# Designing a Nanobody Against a HicB Family Antitoxin

The target was a type II toxin-antitoxin system HicB family antitoxin from Alphaproteobacteria, and residues in both proteins are numbered sequentially along the chains shown.

Target sequence: MNSTYHINLFWSDEEQAWVADIPDLEPCTTFGSTRAEALSKAEELIDLWLESARANGDPIPEPRYRPAIYAFRAA

Starting nanobody sequence: QVQLQESGGGLVQPGGSLRLSCAASGSISRFFMMGWYRQAPGKQRELVAAIILGVLTSYADSVKGRFTISRDNAKNTVYLQMNSLKPEDTAVYYCTARDAKTGERYWGQGTQVTVSS

Predicted structure:
Amino acid sequence: MNSTYHINLFWSDEEQAWVADIPDLEPCTTFGSTRAEALSKAEELIDLWLESARANGDPIPEPRYRPAIYAFRAA
Amino acid sequence: QVQLQESGGGLVQPGGSLRLSCAASGSISRFFMMGWYRQAPGKQRELVAAIILGVLTSYADSVKGRFTISRDNAKNTVYLQMNSLKPEDTAVYYCTARDAKTGERYWGQGTQVTVSS
Repeated sequence: MNSTYHINLFWSDEEQAWVADIPDLEPCTTFGSTRAEALSKAEELIDLWLESARANGDPIPEPRYRPAIYAFRAA
Repeated sequence: QVQLQESGGGLVQPGGSLRLSCAASGSISRFFMMGWYRQAPGKQRELVAAIILGVLTSYADSVKGRFTISRDNAKNTVYLQMNSLKPEDTAVYYCTARDAKTGERYWGQGTQVTVSS
């Protein structure tokens, strides 16, 4: 599996859980009781999301979030 | 427009079991995520269990090994099987869902679970 999608990993007070969110794939969010668990589930989720999209003939979004973040920092 | 109705709550002794049900007013395959949250008096609402894309499950540490989330698409229902219940599990349990296309989150009205001798 080859994937370059950005993953946001943070604690959410609203969820009372670690959240892993993939902004290029909407919606694509999962949860864990630790950072490591949330990240591990997010990697599995990306695969499932893409499988679902291919099966439905949905477009596969390009990974864009990381370049946009670094472009902002360069300014 | 989407309605979620919980059922199956009640009073149970420590060590007992309950199964909560959450019936949706439409097809549950439209949801990216369905899950259960709980809130005890004086505490923040917390995630209990979630099922994402119908297959990926997540559980709070405090319930791992004791609770199981599952779904039945034909009945448009999500279940929470709660085994080995403890007094700490006493809370109002809320069903929630997120729409796969809009991301909109829906909540049920809640069902009380009380674990006491």

Every structure and every outcome described here was computed, by predicting the complex and scoring its binding interface; nothing was measured.

## Variant 1: p.Arg98Tyr

This mutation in CDR3 was tested on the starting design, the first template, and was predicted to bind worse. The template's Arg98 had only grazed the target's Thr29. Tyr98 was not placed reliably, so its contacts cannot be read. The little that Arg98 did in the model does not explain the drop. The template stayed unchanged, with Arg98 in place.

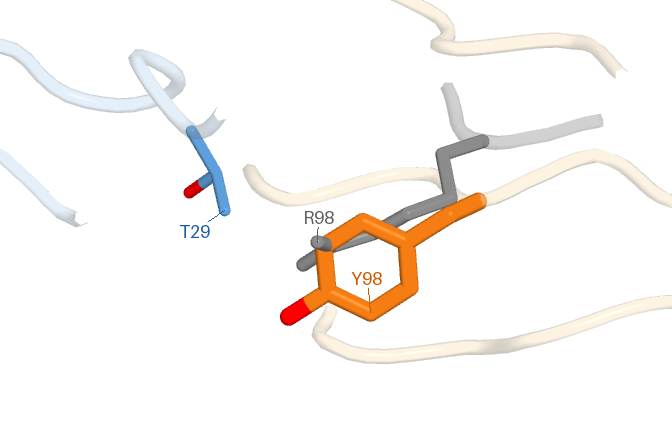
Close-up of p.Arg98Tyr near target Thr29, with the old side chain in gray, the new one in orange and the target's residues in blue. The close-ups each come from a single predicted structure, whose polar contacts are dashed; a bond that most other predictions lack is treated as absent in the text.

## Variant 2: p.Leu56Trp

This CDR2 mutation underperformed the template in silico. Leu56 had rested against Glu44 and Leu45 of the target, whereas the prediction gave no trustworthy position for Trp56. Tryptophan is much larger than leucine, so a plausible inference is that the space beside this helix did not suit the extra bulk. Leu56 was kept.

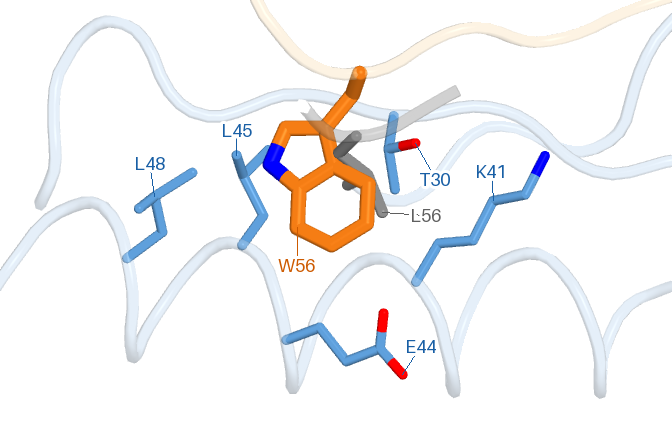
Close-up of p.Leu56Trp with target residues Thr30, Lys41, Glu44, Leu45 and Leu48.

## Variant 3: p.Phe32Met with p.Ile52Thr

This pair, one mutation in CDR1 and one in CDR2, was predicted to bind worse than the template. Phe32 had packed against the target's Pro27, Cys28, Thr29 and Leu45, and Ile52 against Thr30 and Phe31. Neither replacement was modelled with confidence. Both changes reduced hydrophobic or aromatic character, which may have weakened the packing, but the pair alone cannot say which one mattered. The template carried on without them.

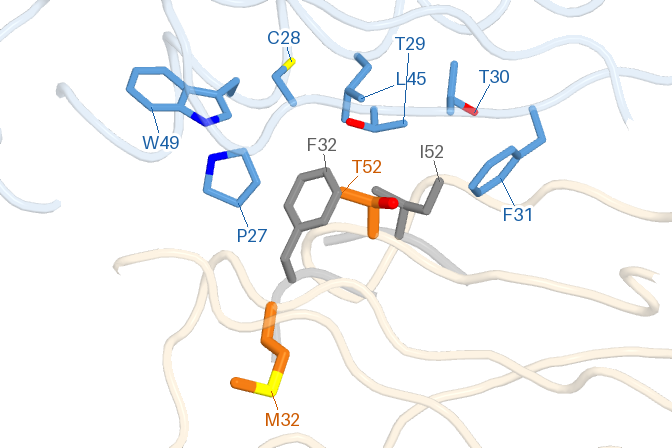
Close-up of p.Phe32Met and p.Ile52Thr with target residues Pro27, Cys28, Thr29, Thr30, Phe31, Leu45 and Trp49.

## Variant 4: p.Phe32Tyr with p.Ile52Val

The same two positions were changed more gently, and the variant ranked level with the template in silico. Tyr32 still packed on the target's Pro27, Cys28 and Thr29, and its side chain added a hydrogen bond to the backbone of Thr29, though contact with Leu45 was lost. Val52 packed on Phe31 and Leu45. Elsewhere, the binder's Arg98 gained a salt bridge with Glu14, while framework contacts from Gln44, Glu46 and Leu47 disappeared. These gains and losses may have roughly cancelled. With no predicted advantage, neither mutation was adopted.

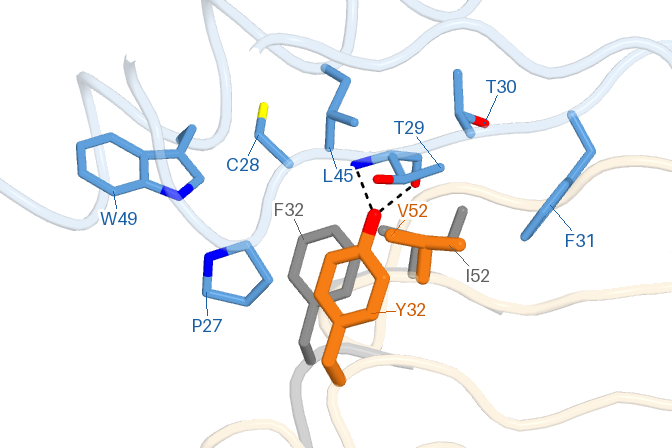
Close-up of p.Phe32Tyr and p.Ile52Val with target residues Pro27, Cys28, Thr29, Thr30, Phe31, Leu45 and Trp49.

## Variant 5: p.Phe32Met

Tested alone, this CDR1 mutation underperformed the template in silico. It showed that losing Phe32 was enough to lower the ranking, although the separate effect of p.Ile52Thr remained unknown. Met32 had no reliable modelled position. Methionine is hydrophobic but not aromatic, so the likely inference is that a flat ring served better against Pro27, Cys28, Thr29 and Leu45. Phe32 stayed in the template.

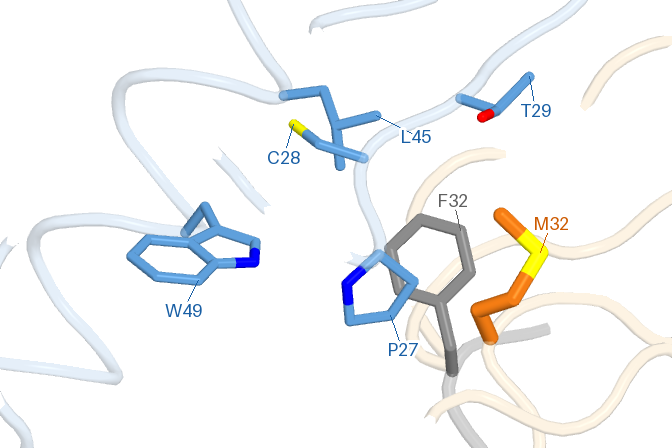
Close-up of p.Phe32Met with target residues Pro27, Cys28, Thr29, Leu45 and Trp49.

## Variant 6: p.Val55Arg

This single CDR2 mutation outperformed the template by a wide margin in silico. Val55 had touched only the target's Leu48. Arg55 kept that packing and formed a salt bridge with Glu51, a neighbour on the same helical face. Pairing a positive side chain with this acidic residue probably accounts for much of the gain, though small shifts occurred elsewhere too: Phe32 reached Trp49, and Ser58 reached Phe31. Arg55 was carried forward in a new template.

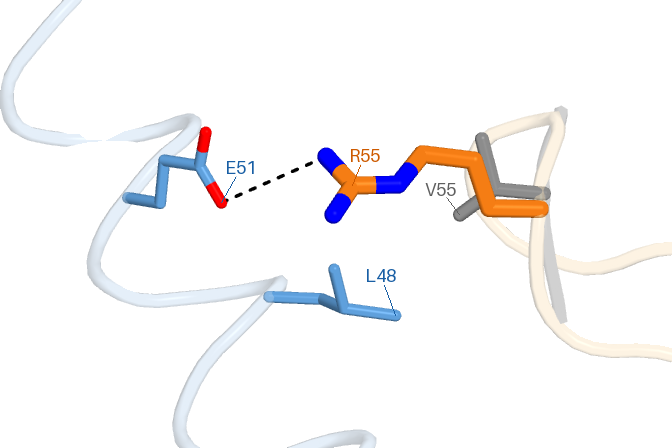
Close-up of p.Val55Arg with target residues Leu48 and Glu51.

## Variant 7: p.Met33Gln with p.Arg105Lys

This pair, in CDR1 and CDR3, was predicted to bind better than the Arg55 template. Met33 had only brushed the target's Phe31, while Gln33 packed on it. Arg105 had sat loosely beside Glu15, while Lys105 formed a salt bridge with it. Arg30 of the binder also gained contact with Asn56 and a salt bridge with Asp58. The added charge pairing may have helped, but the two mutations were not separated, so neither can claim the improvement. Both entered the new template.

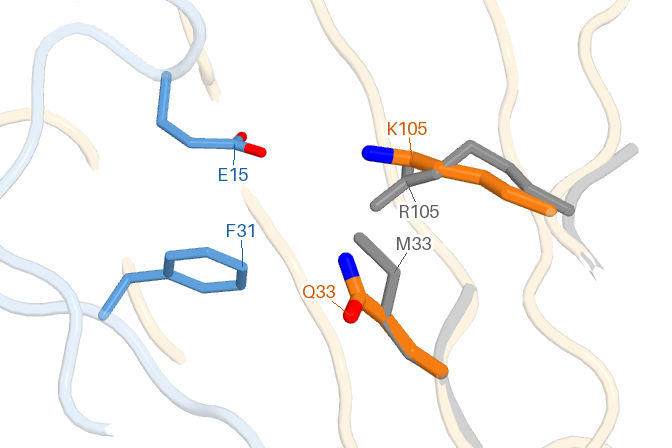
Close-up of p.Arg105Lys and p.Met33Gln with target residues Glu15 and Phe31.

## Variant 8: p.Arg55Trp with p.Arg98Tyr

This pair was predicted to bind far worse than the template. Arg55 had packed on the target's Leu48 and paired with Glu51, and Arg98 in CDR3 had packed on Pro27. Neither new aromatic residue was placed confidently. Tryptophan carries no charge to pair with Glu51, which offers a likely partial reason; p.Arg98Tyr had also ranked worse alone on the starting design. Both arginines were retained.

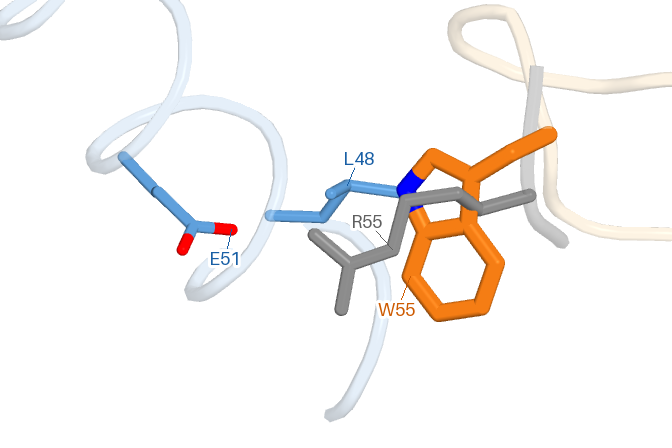
Close-up of p.Arg55Trp, laid onto the earlier design's pose, with target residues Leu48 and Glu51.

## Variant 9: p.Ser58Gly

This CDR2 mutation greatly underperformed the template in silico. The side chain of Ser58 had hydrogen-bonded to the backbone of the target's Phe31, and the residue had packed on Phe31 and Lys41. Gly58 had no dependable modelled position. Glycine has no side chain with which to replace those contacts, and that is the simplest inference for the loss. Ser58 remained.

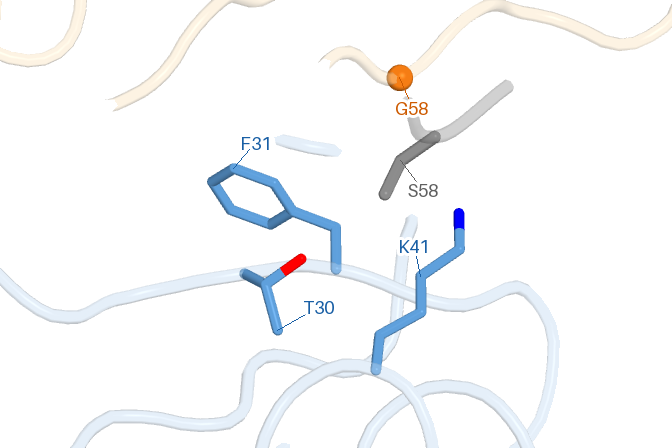
Close-up of p.Ser58Gly with target residues Thr30, Phe31 and Lys41.

## Variant 10: p.Phe32Leu with p.Leu56Val

This pair trimmed one hydrophobic residue in CDR1 and another in CDR2, and was predicted to bind far worse than the template. Phe32 had covered the target's Pro27, Cys28, Thr29 and Leu45; Leu56 had packed on Lys41, Glu44 and Leu45. Neither Leu32 nor Val56 was modelled reliably. Both replacements were smaller, so lost packing is a reasonable inference, but its division between the two sites is unknown. The template kept Phe32 and Leu56.

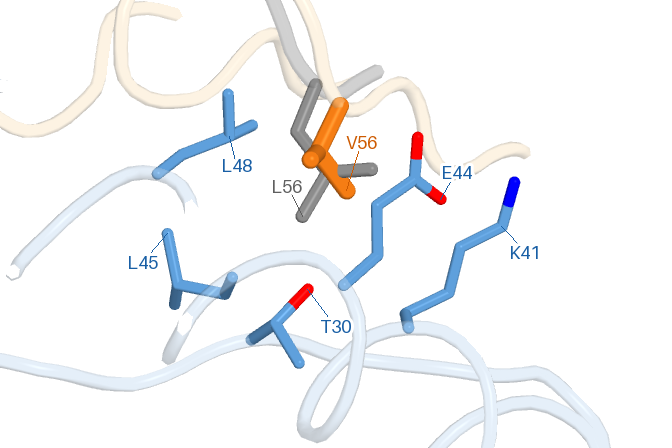
Close-up of p.Leu56Val with target residues Thr30, Lys41, Glu44, Leu45 and Leu48.

## Variant 11: p.Phe32Glu

This mutation put a negative charge in CDR1 and greatly underperformed the template in silico. Of Phe32's four partners, Glu32 still packed only on the target's Pro27. Ile52 and Leu53 of the binder each gained contact with Leu45, but this did not rescue the ranking. A charged side chain is probably a poor substitute for an aromatic ring beside Pro27, Cys28 and Leu45. Phe32 was kept.

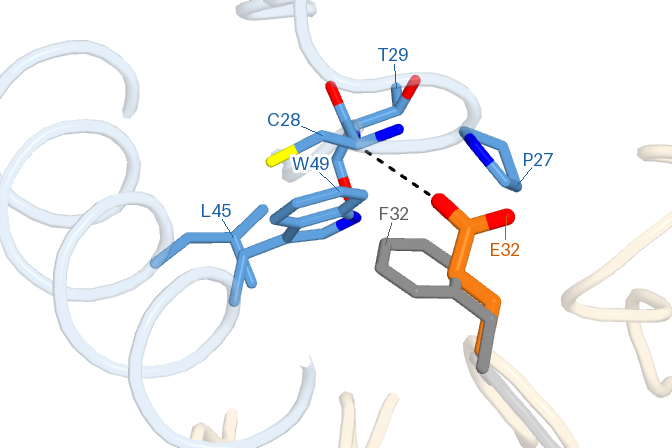
Close-up of p.Phe32Glu with target residues Pro27, Cys28, Thr29, Leu45 and Trp49.

## Variant 12: p.Lys105Tyr

This CDR3 mutation was predicted to bind worse than the template. Lys105 had formed a salt bridge with the target's Glu15, but Tyr105 held no lasting contact with the target. A new hydrogen bond from the binder's Arg98 to Thr29 did not make up the difference. The likely reason is the loss of the positive charge facing Glu15. Lys105 stayed.

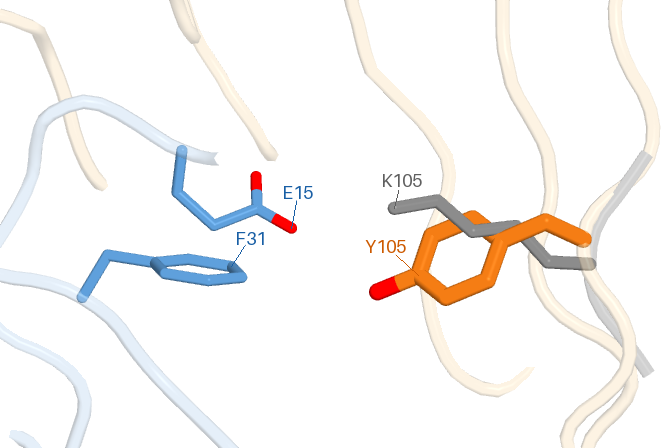
Close-up of p.Lys105Tyr with target residues Glu15 and Phe31.

## Variant 13: p.Ile52His with p.Ser58Tyr

This CDR2 pair outperformed the template in silico. Ile52 had packed on the target's Thr30. His52 packed on Thr30, Phe31 and Leu45, and hydrogen-bonded to Thr30 and to the backbone of Thr29. Tyr58 gave up Ser58's hydrogen bond and its contact with Lys41, but packed on Phe31 and Gly32. Side chains that are both polar and aromatic may suit this mixed surface, though the pair does not show how much each contributed. Both mutations were carried into the new template.

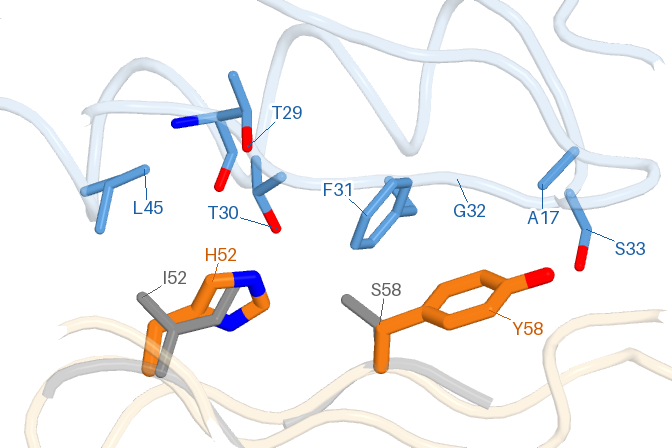
Close-up of p.Ile52His and p.Ser58Tyr with target residues Ala17, Thr29, Thr30, Phe31, Gly32, Ser33 and Leu45.

## Variant 14: p.Arg30Glu with p.Leu56Gly

This pair, in CDR1 and CDR2, was predicted to bind far worse than the template. Arg30 had packed on the target's Asn56 and formed a salt bridge with Asp58, while Leu56 had packed on Lys41, Glu44 and Leu45. Neither replacement had a confident position. Glutamate would repel Asp58 where arginine had attracted it, and glycine removes leucine's side chain; either could have contributed. The template kept both original residues.

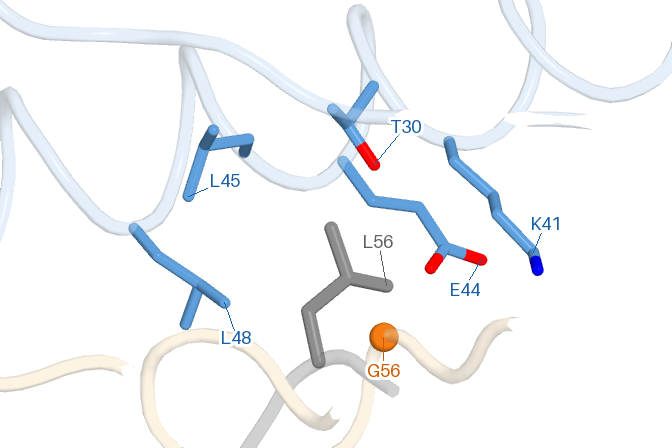
Close-up of p.Leu56Gly with target residues Thr30, Lys41, Glu44, Leu45 and Leu48.

## Variant 15: p.Phe32Asn with p.Ala100Pro

This pair, in CDR1 and CDR3, greatly underperformed the template in silico. Phe32 had packed on the target's Pro27, Cys28, Thr29, Leu45 and Trp49, but Asn32 made only slight contact with Pro27. Residue 100 was peripheral both before and after its change. Replacing a large aromatic ring with a small polar group is the more visible loss, although the proline's effect was not isolated. Neither mutation was kept.

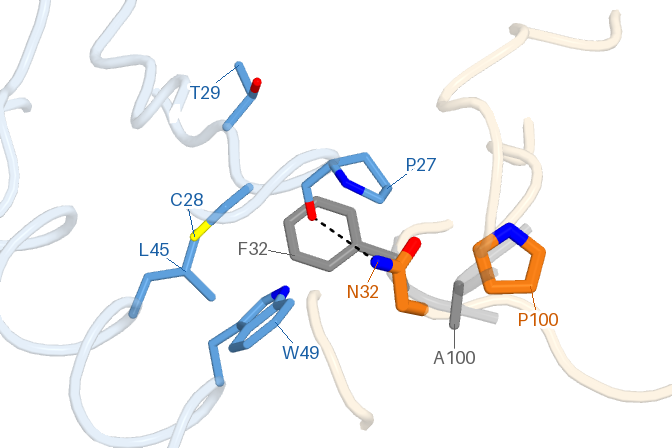
Close-up of p.Phe32Asn and p.Ala100Pro with target residues Pro27, Cys28, Thr29, Leu45 and Trp49.

## Variant 16: p.Asp99Glu with p.Gly103Ala

These two CDR3 mutations left the predicted ranking essentially where the template had it. Glu99, like Asp99, merely skimmed the target's Pro27, while Ala103 packed on it more firmly than Gly103 had. Arg98 also gained contact with Pro27, but His52 lost its packing on Phe31. Small gains and losses may have offset one another. The template was left as it was.

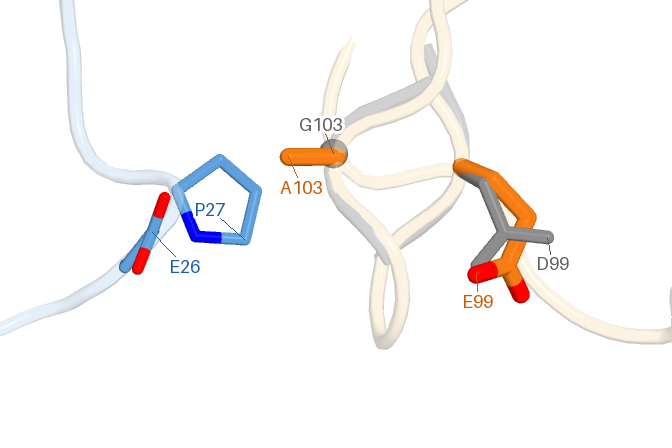
Close-up of p.Gly103Ala and p.Asp99Glu with target residues Glu26 and Pro27.

## Variant 17: p.Gln33Leu with p.Gly103Pro

This pair, in CDR1 and CDR3, was predicted to bind far worse than the template. Gln33 had packed on the target's Phe31, but Leu33 scarcely met it. Gly103's slight contact with Pro27 gave way to no lasting contact from Pro103. These modest losses do not fully explain so large a drop, and the pair hides each mutation's share. Neither was adopted.

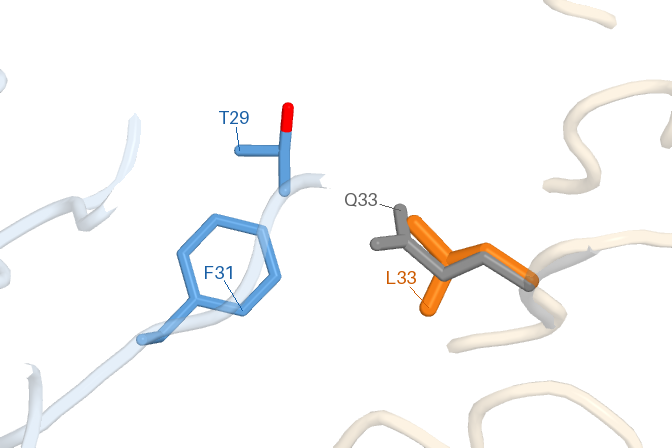
Close-up of p.Gln33Leu with target residues Thr29 and Phe31.

## The best design

The best-ranked design was the template from Variant 13, predicted to bind far better than the starting nanobody. It carried p.Met33Gln, p.Ile52His, p.Val55Arg, p.Ser58Tyr and p.Arg105Lys.

Final nanobody sequence: QVQLQESGGGLVQPGGSLRLSCAASGSISRFFQMGWYRQAPGKQRELVAAIHLGRLTYYADSVKGRFTISRDNAKNTVYLQMNSLKPEDTAVYYCTARDAKTGEKYWGQGTQVTVSS

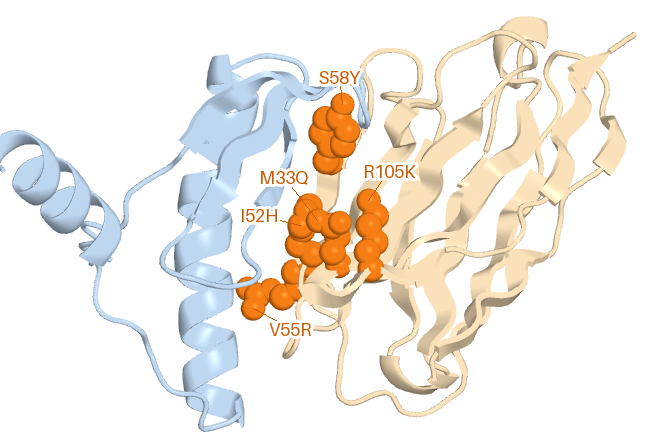
The whole final complex, with the target in pale blue, the binder in pale orange and the side chains that differ from the start as orange spheres.

## What this target wants from a binder

The predictions favor an aromatic residue at binder position 32, set against the target's Pro27, Cys28, Thr29 and Leu45. Phenylalanine served well, and tyrosine held level when paired with p.Ile52Val. Methionine and glutamate each ranked worse alone, while leucine and asparagine failed in pairs.

They also favor positive charge opposite the target's acidic residues. Arg55 beside Glu51 has the clearest support, because it was gained alone. Lys105 beside Glu15 is supported by the loss seen with tyrosine. Arg30 beside Asp58 looks useful, but was tested only together with a change at Leu56.

In CDR2, leucine is favored at position 56: tryptophan ranked worse alone, and the smaller valine and glycine did so only in pairs. Position 58 appears to need a side chain, since glycine was costly, while tyrosine came with a gain shared with His52. That histidine's packing and hydrogen bonds near Thr29 and Thr30 are promising, but its own effect remains unproven. Gln33 against Phe31 is likewise supported only by paired mutations.

The predictions advise against replacing Arg98 with tyrosine, even though the contacts do not explain why, and urge caution with proline at positions 100 and 103, where it appeared only in losing pairs. Framework residues such as Tyr37, Leu47 and Lys64 also made modelled contacts, but no mutation tested them.